Client: Which surface does this nanobody cover? Its target is a helix-turn-helix domain containing protein from Thiotrichaceae.

Target sequence: MKFAQPIPEEIRVTLQEMYMNHPTFRCRQRAQAILLSTRGFTLAELWSILDVRRDAISEWLDRWEHEGLLGLYDRPRSGCPRIYTEAEVALLKTLVDEEPRQIKTAQTKLADLTQKVASTSTLKRLLKKSSTTSGSGCVTH

Starting nanobody: QVQLVETGGGLVQPGGSLRLSCTASGFTSDYYGNTWYRQAPGKQRELVAVIIVEFGIINYTDSVRGRFTISRDNTKNMVYLQMNSLKPEDTAVYYCNVSGSNSWGQGTQVTVSS

Computed backbone of the complex, before any changes:
Amino acid sequence: MKFAQPIPEEIRVTLQEMYMNHPTFRCRQRAQAILLSTRGFTLAELWSILDVRRDAISEWLDRWEHEGLLGLYDRPRSGCPRIYTEAEVALLKTLVDEEPRQIKTAQTKLADLTQKVASTSTLKRLLKKSSTTSGSGCVTH
Amino acid sequence: QVQLVETGGGLVQPGGSLRLSCTASGFTSDYYGNTWYRQAPGKQRELVAVIIVEFGIINYTDSVRGRFTISRDNTKNMVYLQMNSLKPEDTAVYYCNVSGSNSWGQGTQVTVSS
């Protein structure tokens, strides 16, 4: 049986906020899947209550295991304009690793440190090597 | 060992309401959540509703959303399923459970028939 590992309280609160308040339905759905999985809900139960394909839940658990919070966002579109240097991308990764609860916190800190503003979608793209899975822009949605 | 007793089932007309109750002894934590399942004749048991108070999660399958309400009384360790606007398709044996449990009670029969 595939389940999410137990998580620290700070991470749980961040996932709860994502589930409750994130503007993107899919991100809310993924956060809920992780939360329920930490409580022992099976893949079959998750796909049933969330009304998604079974391989989607398994993929979300894999992304969570390997990427943490960032694995729960939509993948960025390939070919988006580069806004940050390699050093600034490394800084972003450090900020997210230290405060994985919310990508918006990292967004604010990065903007303060670099004087550049990017959407959470752009930051998620920079943190992953994946291409866009469906159509999306490099701007806030 | 978790021991679950479901009550409140019965025969009801379409459009009617029933309130199911679940008494679960041996609960040790709200982290495992409380659930309702149902099994219609010839079908697999399916998850119907979930409540995990600590996470602020309440969710339902699409077929019952807006008609059923799951709730919990933490002081009594009771879980309820308020079923409104009942349809013949809701006819099933209803079970409550704790997520991750393979232990099932007898369930309570709900029959929606004119």

Consultant: It covers a mostly helical patch, including target Y19, L35, L36, R39, E45 and I49, with F41 in a connecting loop. The binder meets it through CDR2, its framework and parts of CDR1 and CDR3. Numbering runs sequentially along each chain, not by an antibody scheme. Every structure and outcome here is a computed prediction, not a laboratory measurement.

Client: Does the pair of binder mutations Y31S and S99K favour or disfavour binding?

Consultant: It strongly favours predicted binding. In CDR1, Y31 has no steady contact, whereas S31 makes a backbone hydrogen bond to target R39. In CDR3, K99 gives up serine's hydrogen bond to the target R39 backbone, but lies along target G40 and F41 and forms a salt bridge with target E45. Binder R65 also gains a hydrogen bond to the target I49 backbone.

Lysine's reach and charge plausibly suit this spot, though the credit cannot be divided. This variant becomes the incumbent, the best design so far, on which new variants are built and judged.

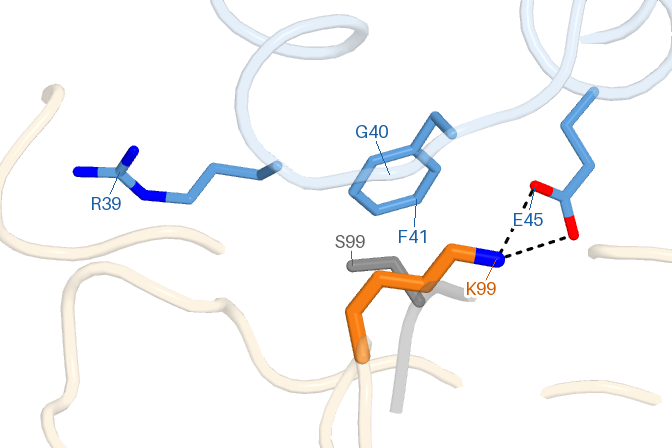
S99K is shown with the old side chain gray, the new one orange, and target R39, G40, F41 and E45 blue. Dashes in these pictures mark polar contacts in a single prediction; the text goes by what most predictions agree on, which may be fewer bonds.

Client: Would F55W be a step backward?

Consultant: No, a predicted step forward. In CDR2, tryptophan keeps phenylalanine's packing against target R12, L35 and R39 and adds a backbone hydrogen bond to target Q16. Neighbouring binder G56 gains one to target Y19. The larger ring may seat the loop better, and W55 joins the incumbent.

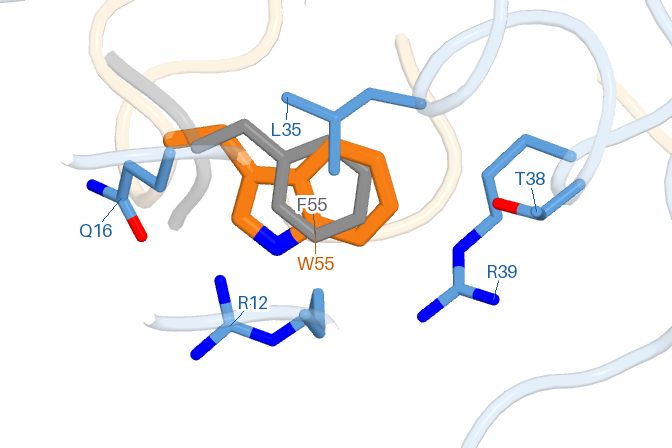
F55W is shown with target R12, Q16, L35, T38 and R39.

Client: Which direction does binding move with G33S?

Consultant: Nowhere much; the prediction stays flat. G33 in CDR1 has no steady contact, while serine hydrogen-bonds to target R39 and rests against target F41. The added contacts bring no evident gain, so the incumbent keeps glycine.

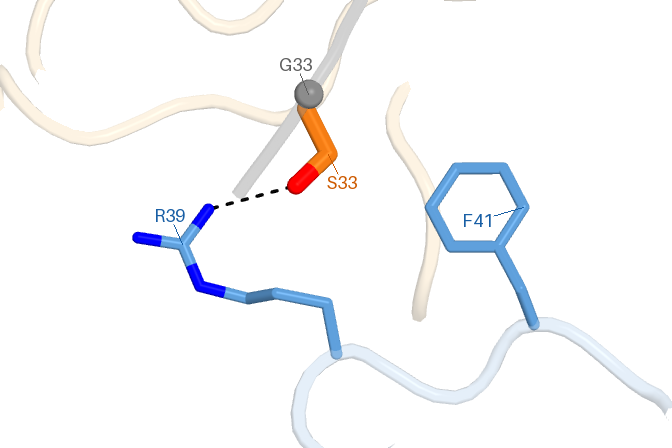
G33S is shown with target R39 and F41.

Client: Suppose Y32E, E54Q, N59M and K99Q were present. Would this be a poorer binder?

Consultant: Yes, a far poorer one, as modelled. Q99 still touches target F41 but loses the salt bridge to target E45. E32 only grazes target R39, where tyrosine packs, and Q54 loses the backbone hydrogen bond to target Q16. M59 trades a hydrogen bond to target Q32 for broader packing, while binder I57 loses target Q32, L35 and L36. Methionine may crowd its neighbour, but no single cause is isolated.

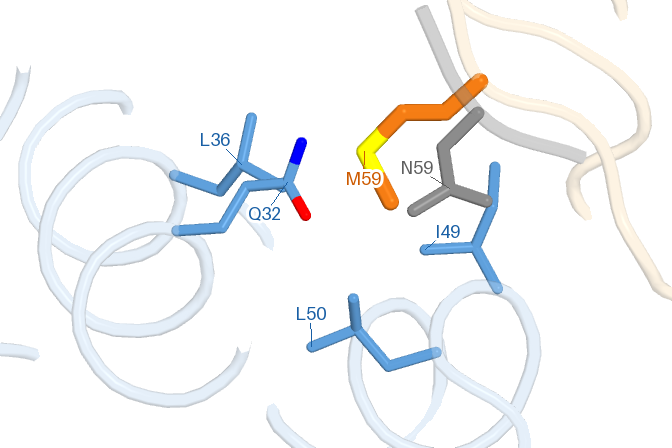
N59M is shown with target Q32, L36, I49 and L50.

Client: After I52A, how well does the nanobody bind?

Consultant: Much less well, by prediction. I52 in CDR2 only brushes target L36, and alanine has no steady contact, so direct contacts explain little. Framework L47 also loses its packing on target F41, suggesting that isoleucine's bulk supports the surrounding binding surface.

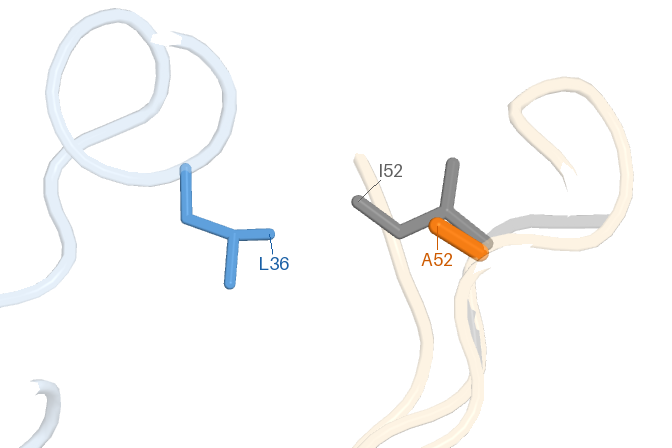
I52A is shown with target L36.

Client: Does D30S favour or disfavour binding?

Consultant: It is predicted to do neither. Neither aspartate nor serine makes steady target contact from this CDR1 position, which fits the indifference. The incumbent stays.

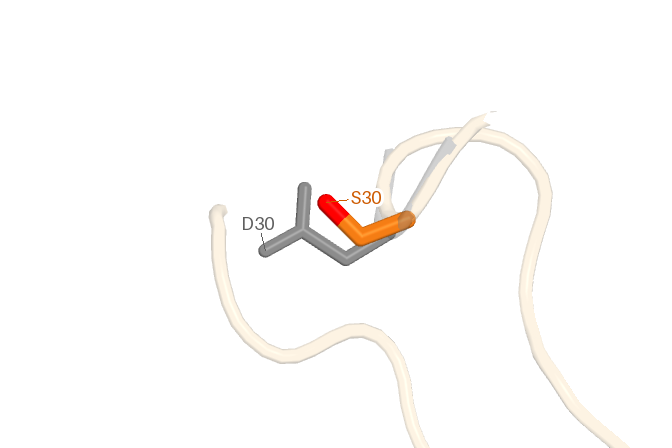
D30S is shown, with no target residue near enough to draw.

Client: Would G56D be a step backward?

Consultant: No, the prediction is more like standing still. Aspartate keeps this CDR2 position's backbone hydrogen bond to target Y19 and adds packing on target M20, while binder E54 loses its backbone bond to target Q16. Gain and loss may cancel, or both may be minor. G56 remains.

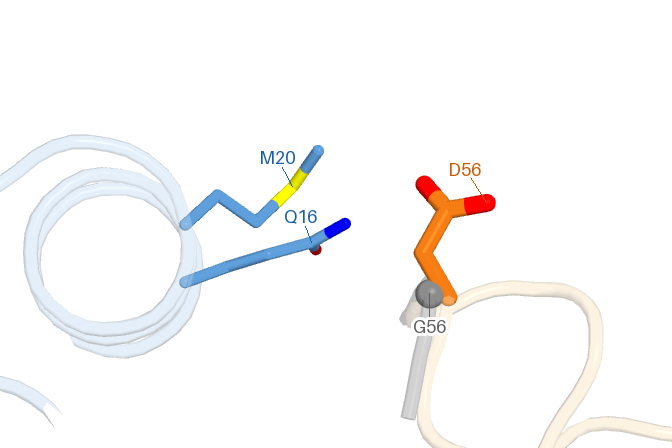
G56D is shown with target Q16 and M20.

Client: Which direction does binding move with S29F, S31Y, W55F and K99H?

Consultant: Sharply downward in the prediction. Y31 loses the backbone hydrogen bond to target R39. F55 keeps its packing, but the loop's backbone bonds from positions 55 and 56 to target Q16 and Y19 disappear. H99 hydrogen-bonds to target E45 without a salt bridge, and position 29 has no steady contact either way. The variant largely undoes the earlier improvements, which probably explains the fall.

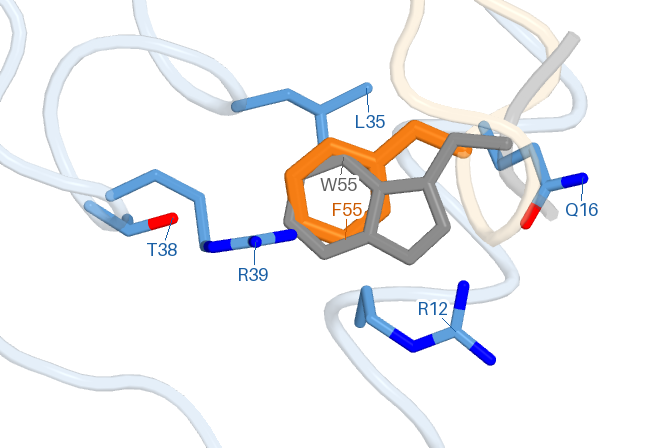
W55F is shown with target R12, Q16, L35, T38 and R39.

Client: Suppose it carried S31Y, I52V, G56Y and K99F. Would it become a poorer binder?

Consultant: Yes, it is expected to be far poorer. The incumbent uses these positions for backbone bonds to target R39 and Y19 and the salt bridge to target E45. The variant cannot be placed reliably on the target, so its contacts are unknown. Three new aromatic rings may be hard to accommodate, and phenylalanine cannot replace lysine's charge.

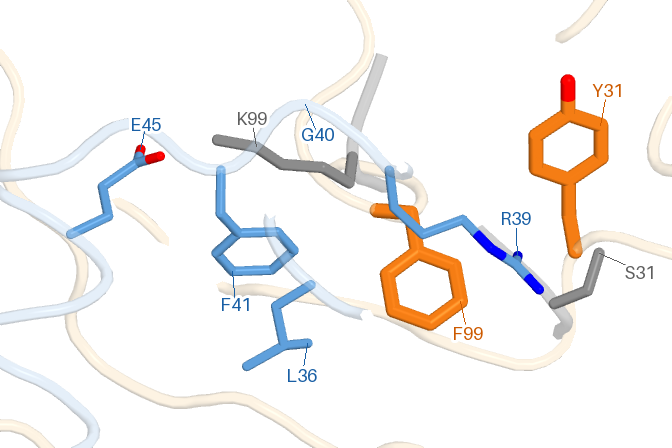
K99F and S31Y are shown with target L36, R39, G40, F41 and E45.

Client: After S31D, V53S, W55Y and K99N, how well does it bind?

Consultant: Far less well, as computed. D31 gains a salt bridge and N99 a hydrogen bond to target R39, but the bridge to target E45 is gone. Y55 retains the packing without the backbone bond to target Q16, and position 53 has no steady contact before or after. The new bonds to target R39 apparently cannot make up for the rest.

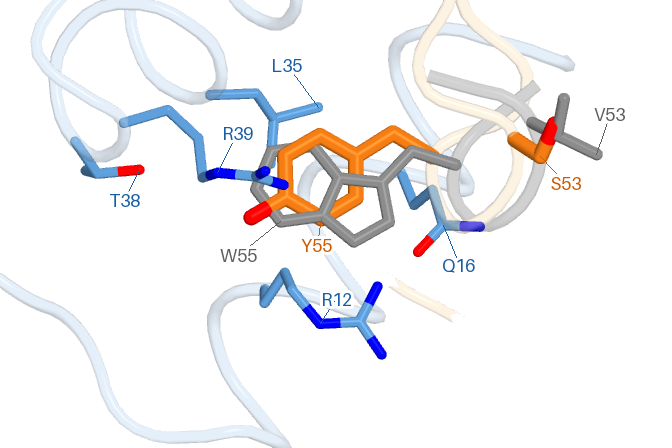
W55Y and V53S are shown with target R12, Q16, L35, T38 and R39.

Client: Does S31W favour or disfavour binding?

Consultant: It disfavours predicted binding. Tryptophan only skims target R39, losing serine's backbone hydrogen bond, and binder W55 loses its own to target Q16. A small residue seems to let CDR1 approach more closely.

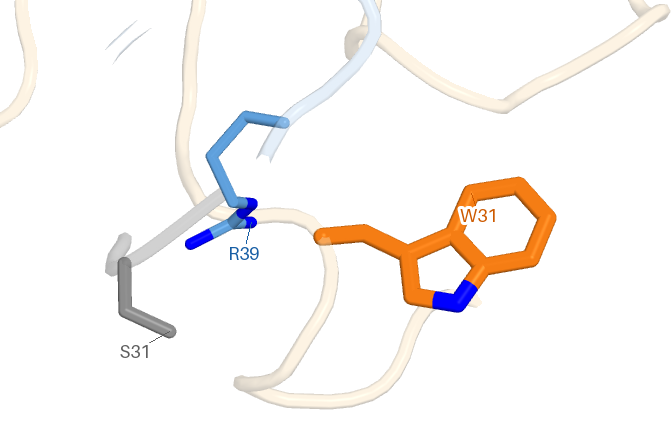
S31W is shown with target R39, the old binder laid onto the new pose.

Client: Would N59Y be a step backward?

Consultant: Yes, modelled binding worsens greatly. N59 in CDR2 hydrogen-bonds to target Q32 and touches target I49. Tyrosine loses that bond and lies against target S48 and I49, and the whole binder shifts. Binder W55 picks up target Y19, but binder L47 leaves target F41 and I49, and binder E54 loses its bond to target Q16. The ring is probably too bulky for the original fit.

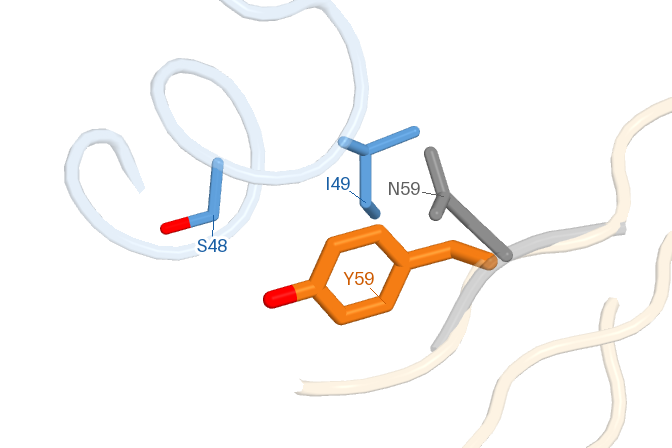
N59Y is shown with target S48 and I49, the old binder laid onto the new pose.

Client: Which direction does binding move with I57L and K99F?

Consultant: Steeply downward, by prediction. In the incumbent, I57 of CDR2 nestles among target Y19, Q32, L35 and L36, while K99 pairs with target E45. No trustworthy pose emerges for the variant, as with the earlier one carrying K99F. That casts suspicion on phenylalanine, without clearing leucine's different branching.

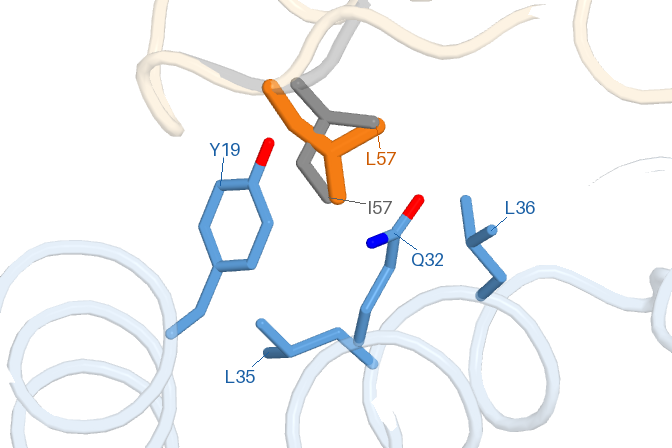
I57L is shown with target Y19, Q32, L35 and L36.

Client: Suppose D30S, E54D, W55Y and K99R were present. Would the binder be poorer?

Consultant: Yes, it is predicted to be poorer. Yet D54 and Y55 keep their backbone bonds to target Q16, Y55 keeps its packing, and R99 keeps the salt bridge to target E45 while hydrogen-bonding to the target G40 backbone. S30 still lacks steady contact. The contacts do not explain this loss.

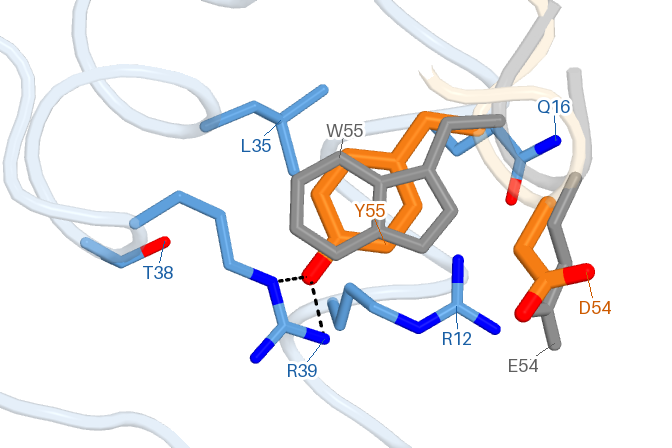
W55Y and E54D are shown with target R12, Q16, L35, T38 and R39.

Client: After S31R, I57V, I58V and N59L, how well does it bind?

Consultant: Less well than the incumbent, as modelled. R31 loses the backbone bond to target R39, V57 retains only a glancing contact with target Q32, and V58 loses a faint one with target Y19. L59 packs against target Q32, I49 and L50 but lacks asparagine's hydrogen bond. Binder E54 and G56 lose their backbone bonds too. Valine may be too short at 57, though the mutations cannot be separated.

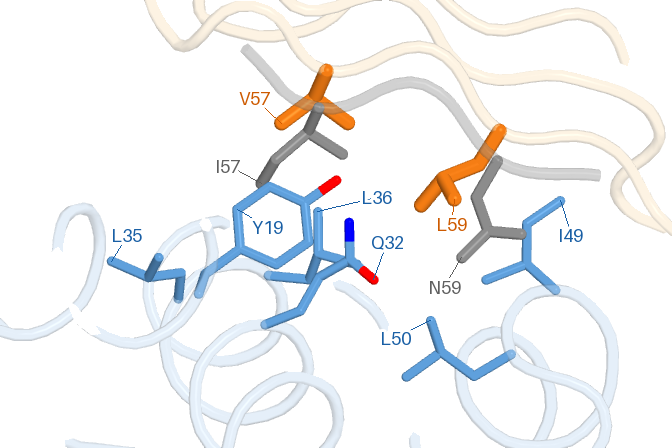
N59L and I57V are shown with target Y19, Q32, L35, L36, I49 and L50.

Client: Do W55E and I57N together favour or disfavour binding?

Consultant: They strongly disfavour it in the prediction. E55 forms salt bridges with target R12 and R39, and N57 hydrogen-bonds to target Q32. However, their packing on target L35 and L36 vanishes, as do the backbone bonds to target Q16. Polar pairs, which must compete with water, seem a poor exchange for covering those leucines.

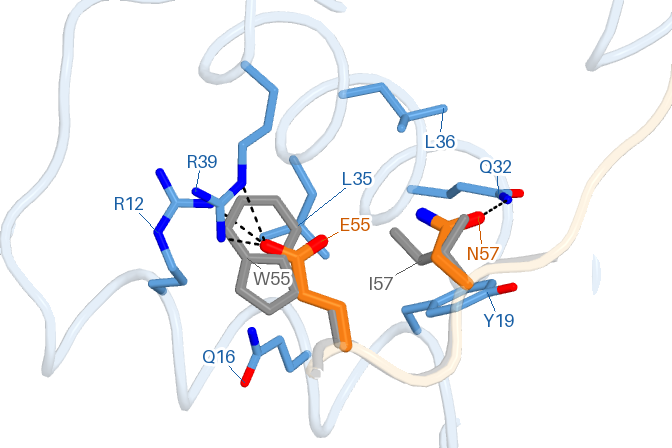
W55E and I57N are shown with target R12, Q16, Y19, Q32, L35, L36 and R39.

Client: Which direction does binding move with Y32P, G33S, E54S and G100E?

Consultant: Upward, as predicted, making this the new incumbent. In CDR3, G100 has no steady contact, whereas E100 packs against target R39 and forms a salt bridge with it. S33 hydrogen-bonds to that arginine and touches target F41. Meanwhile, P32 gives up most of tyrosine's contact with target R39, S54 loses the backbone bond to target Q16, and binder I57 loses target Q32. Since G33S alone changes little, E100 is a plausible contributor, but it is never isolated.

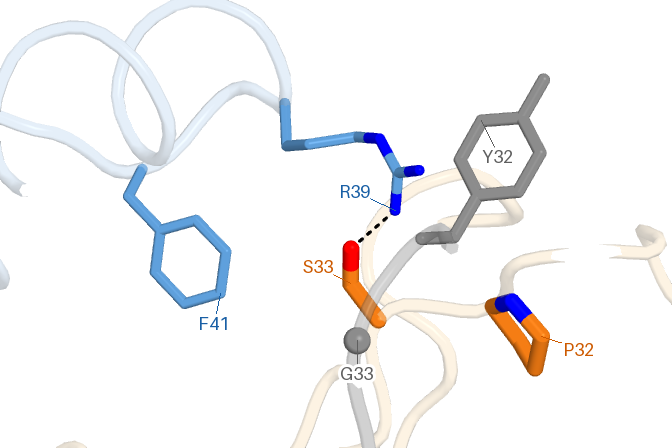
G33S and Y32P are shown with target R39 and F41.

Client: Which design is best overall?

Consultant: That one, carrying Y31S, Y32P, G33S, E54S, F55W, S99K and G100E. It is predicted to bind far better than the start, with a confidently modelled interface.

Final sequence: QVQLVETGGGLVQPGGSLRLSCTASGFTSDSPSNTWYRQAPGKQRELVAVIIVSWGIINYTDSVRGRFTISRDNTKNMVYLQMNSLKPEDTAVYYCNVKESNSWGQGTQVTVSS

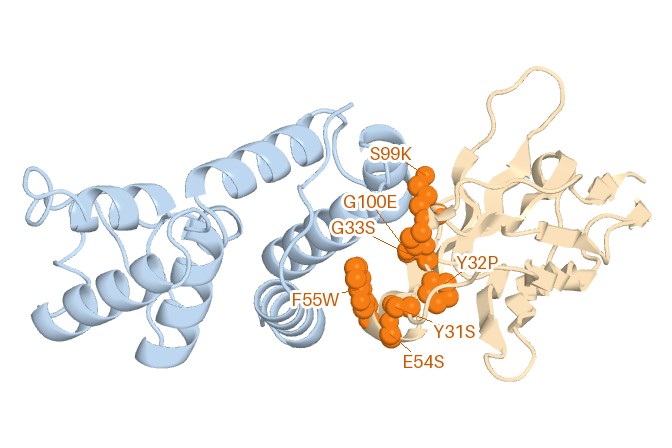
The whole final complex is shown with the target pale blue, the binder pale orange, and side chains that differ from the start as orange spheres.

Client: What does this target want from a binder?

Consultant: The predictions favour hydrophobic cover from CDR2, with W55 against target R12, L35 and R39, and I57 against target Y19, L35 and L36. In CDR3 they favour complementary charges, K99 for target E45 and possibly E100 for target R39, though neither is tested alone. Small, polar S31 suits the approach to target R39, N59 suits target Q32, and I52 seems needed for support. Binder T35, Y37, L47 and V50, never varied, complete the surface over target F41, E45 and I49.

The predictions disfavour bulky rings at binder positions 31 and 59, alanine at 52, and polar replacements at 55 and 57 together. Every variant that gives up the positive charge at 99 also fares far worse, always alongside other mutations. Positions 30, 33 and 56 tolerate the single mutations tried. New polar contacts appear to pay only when the existing packing and charge pairing largely survive.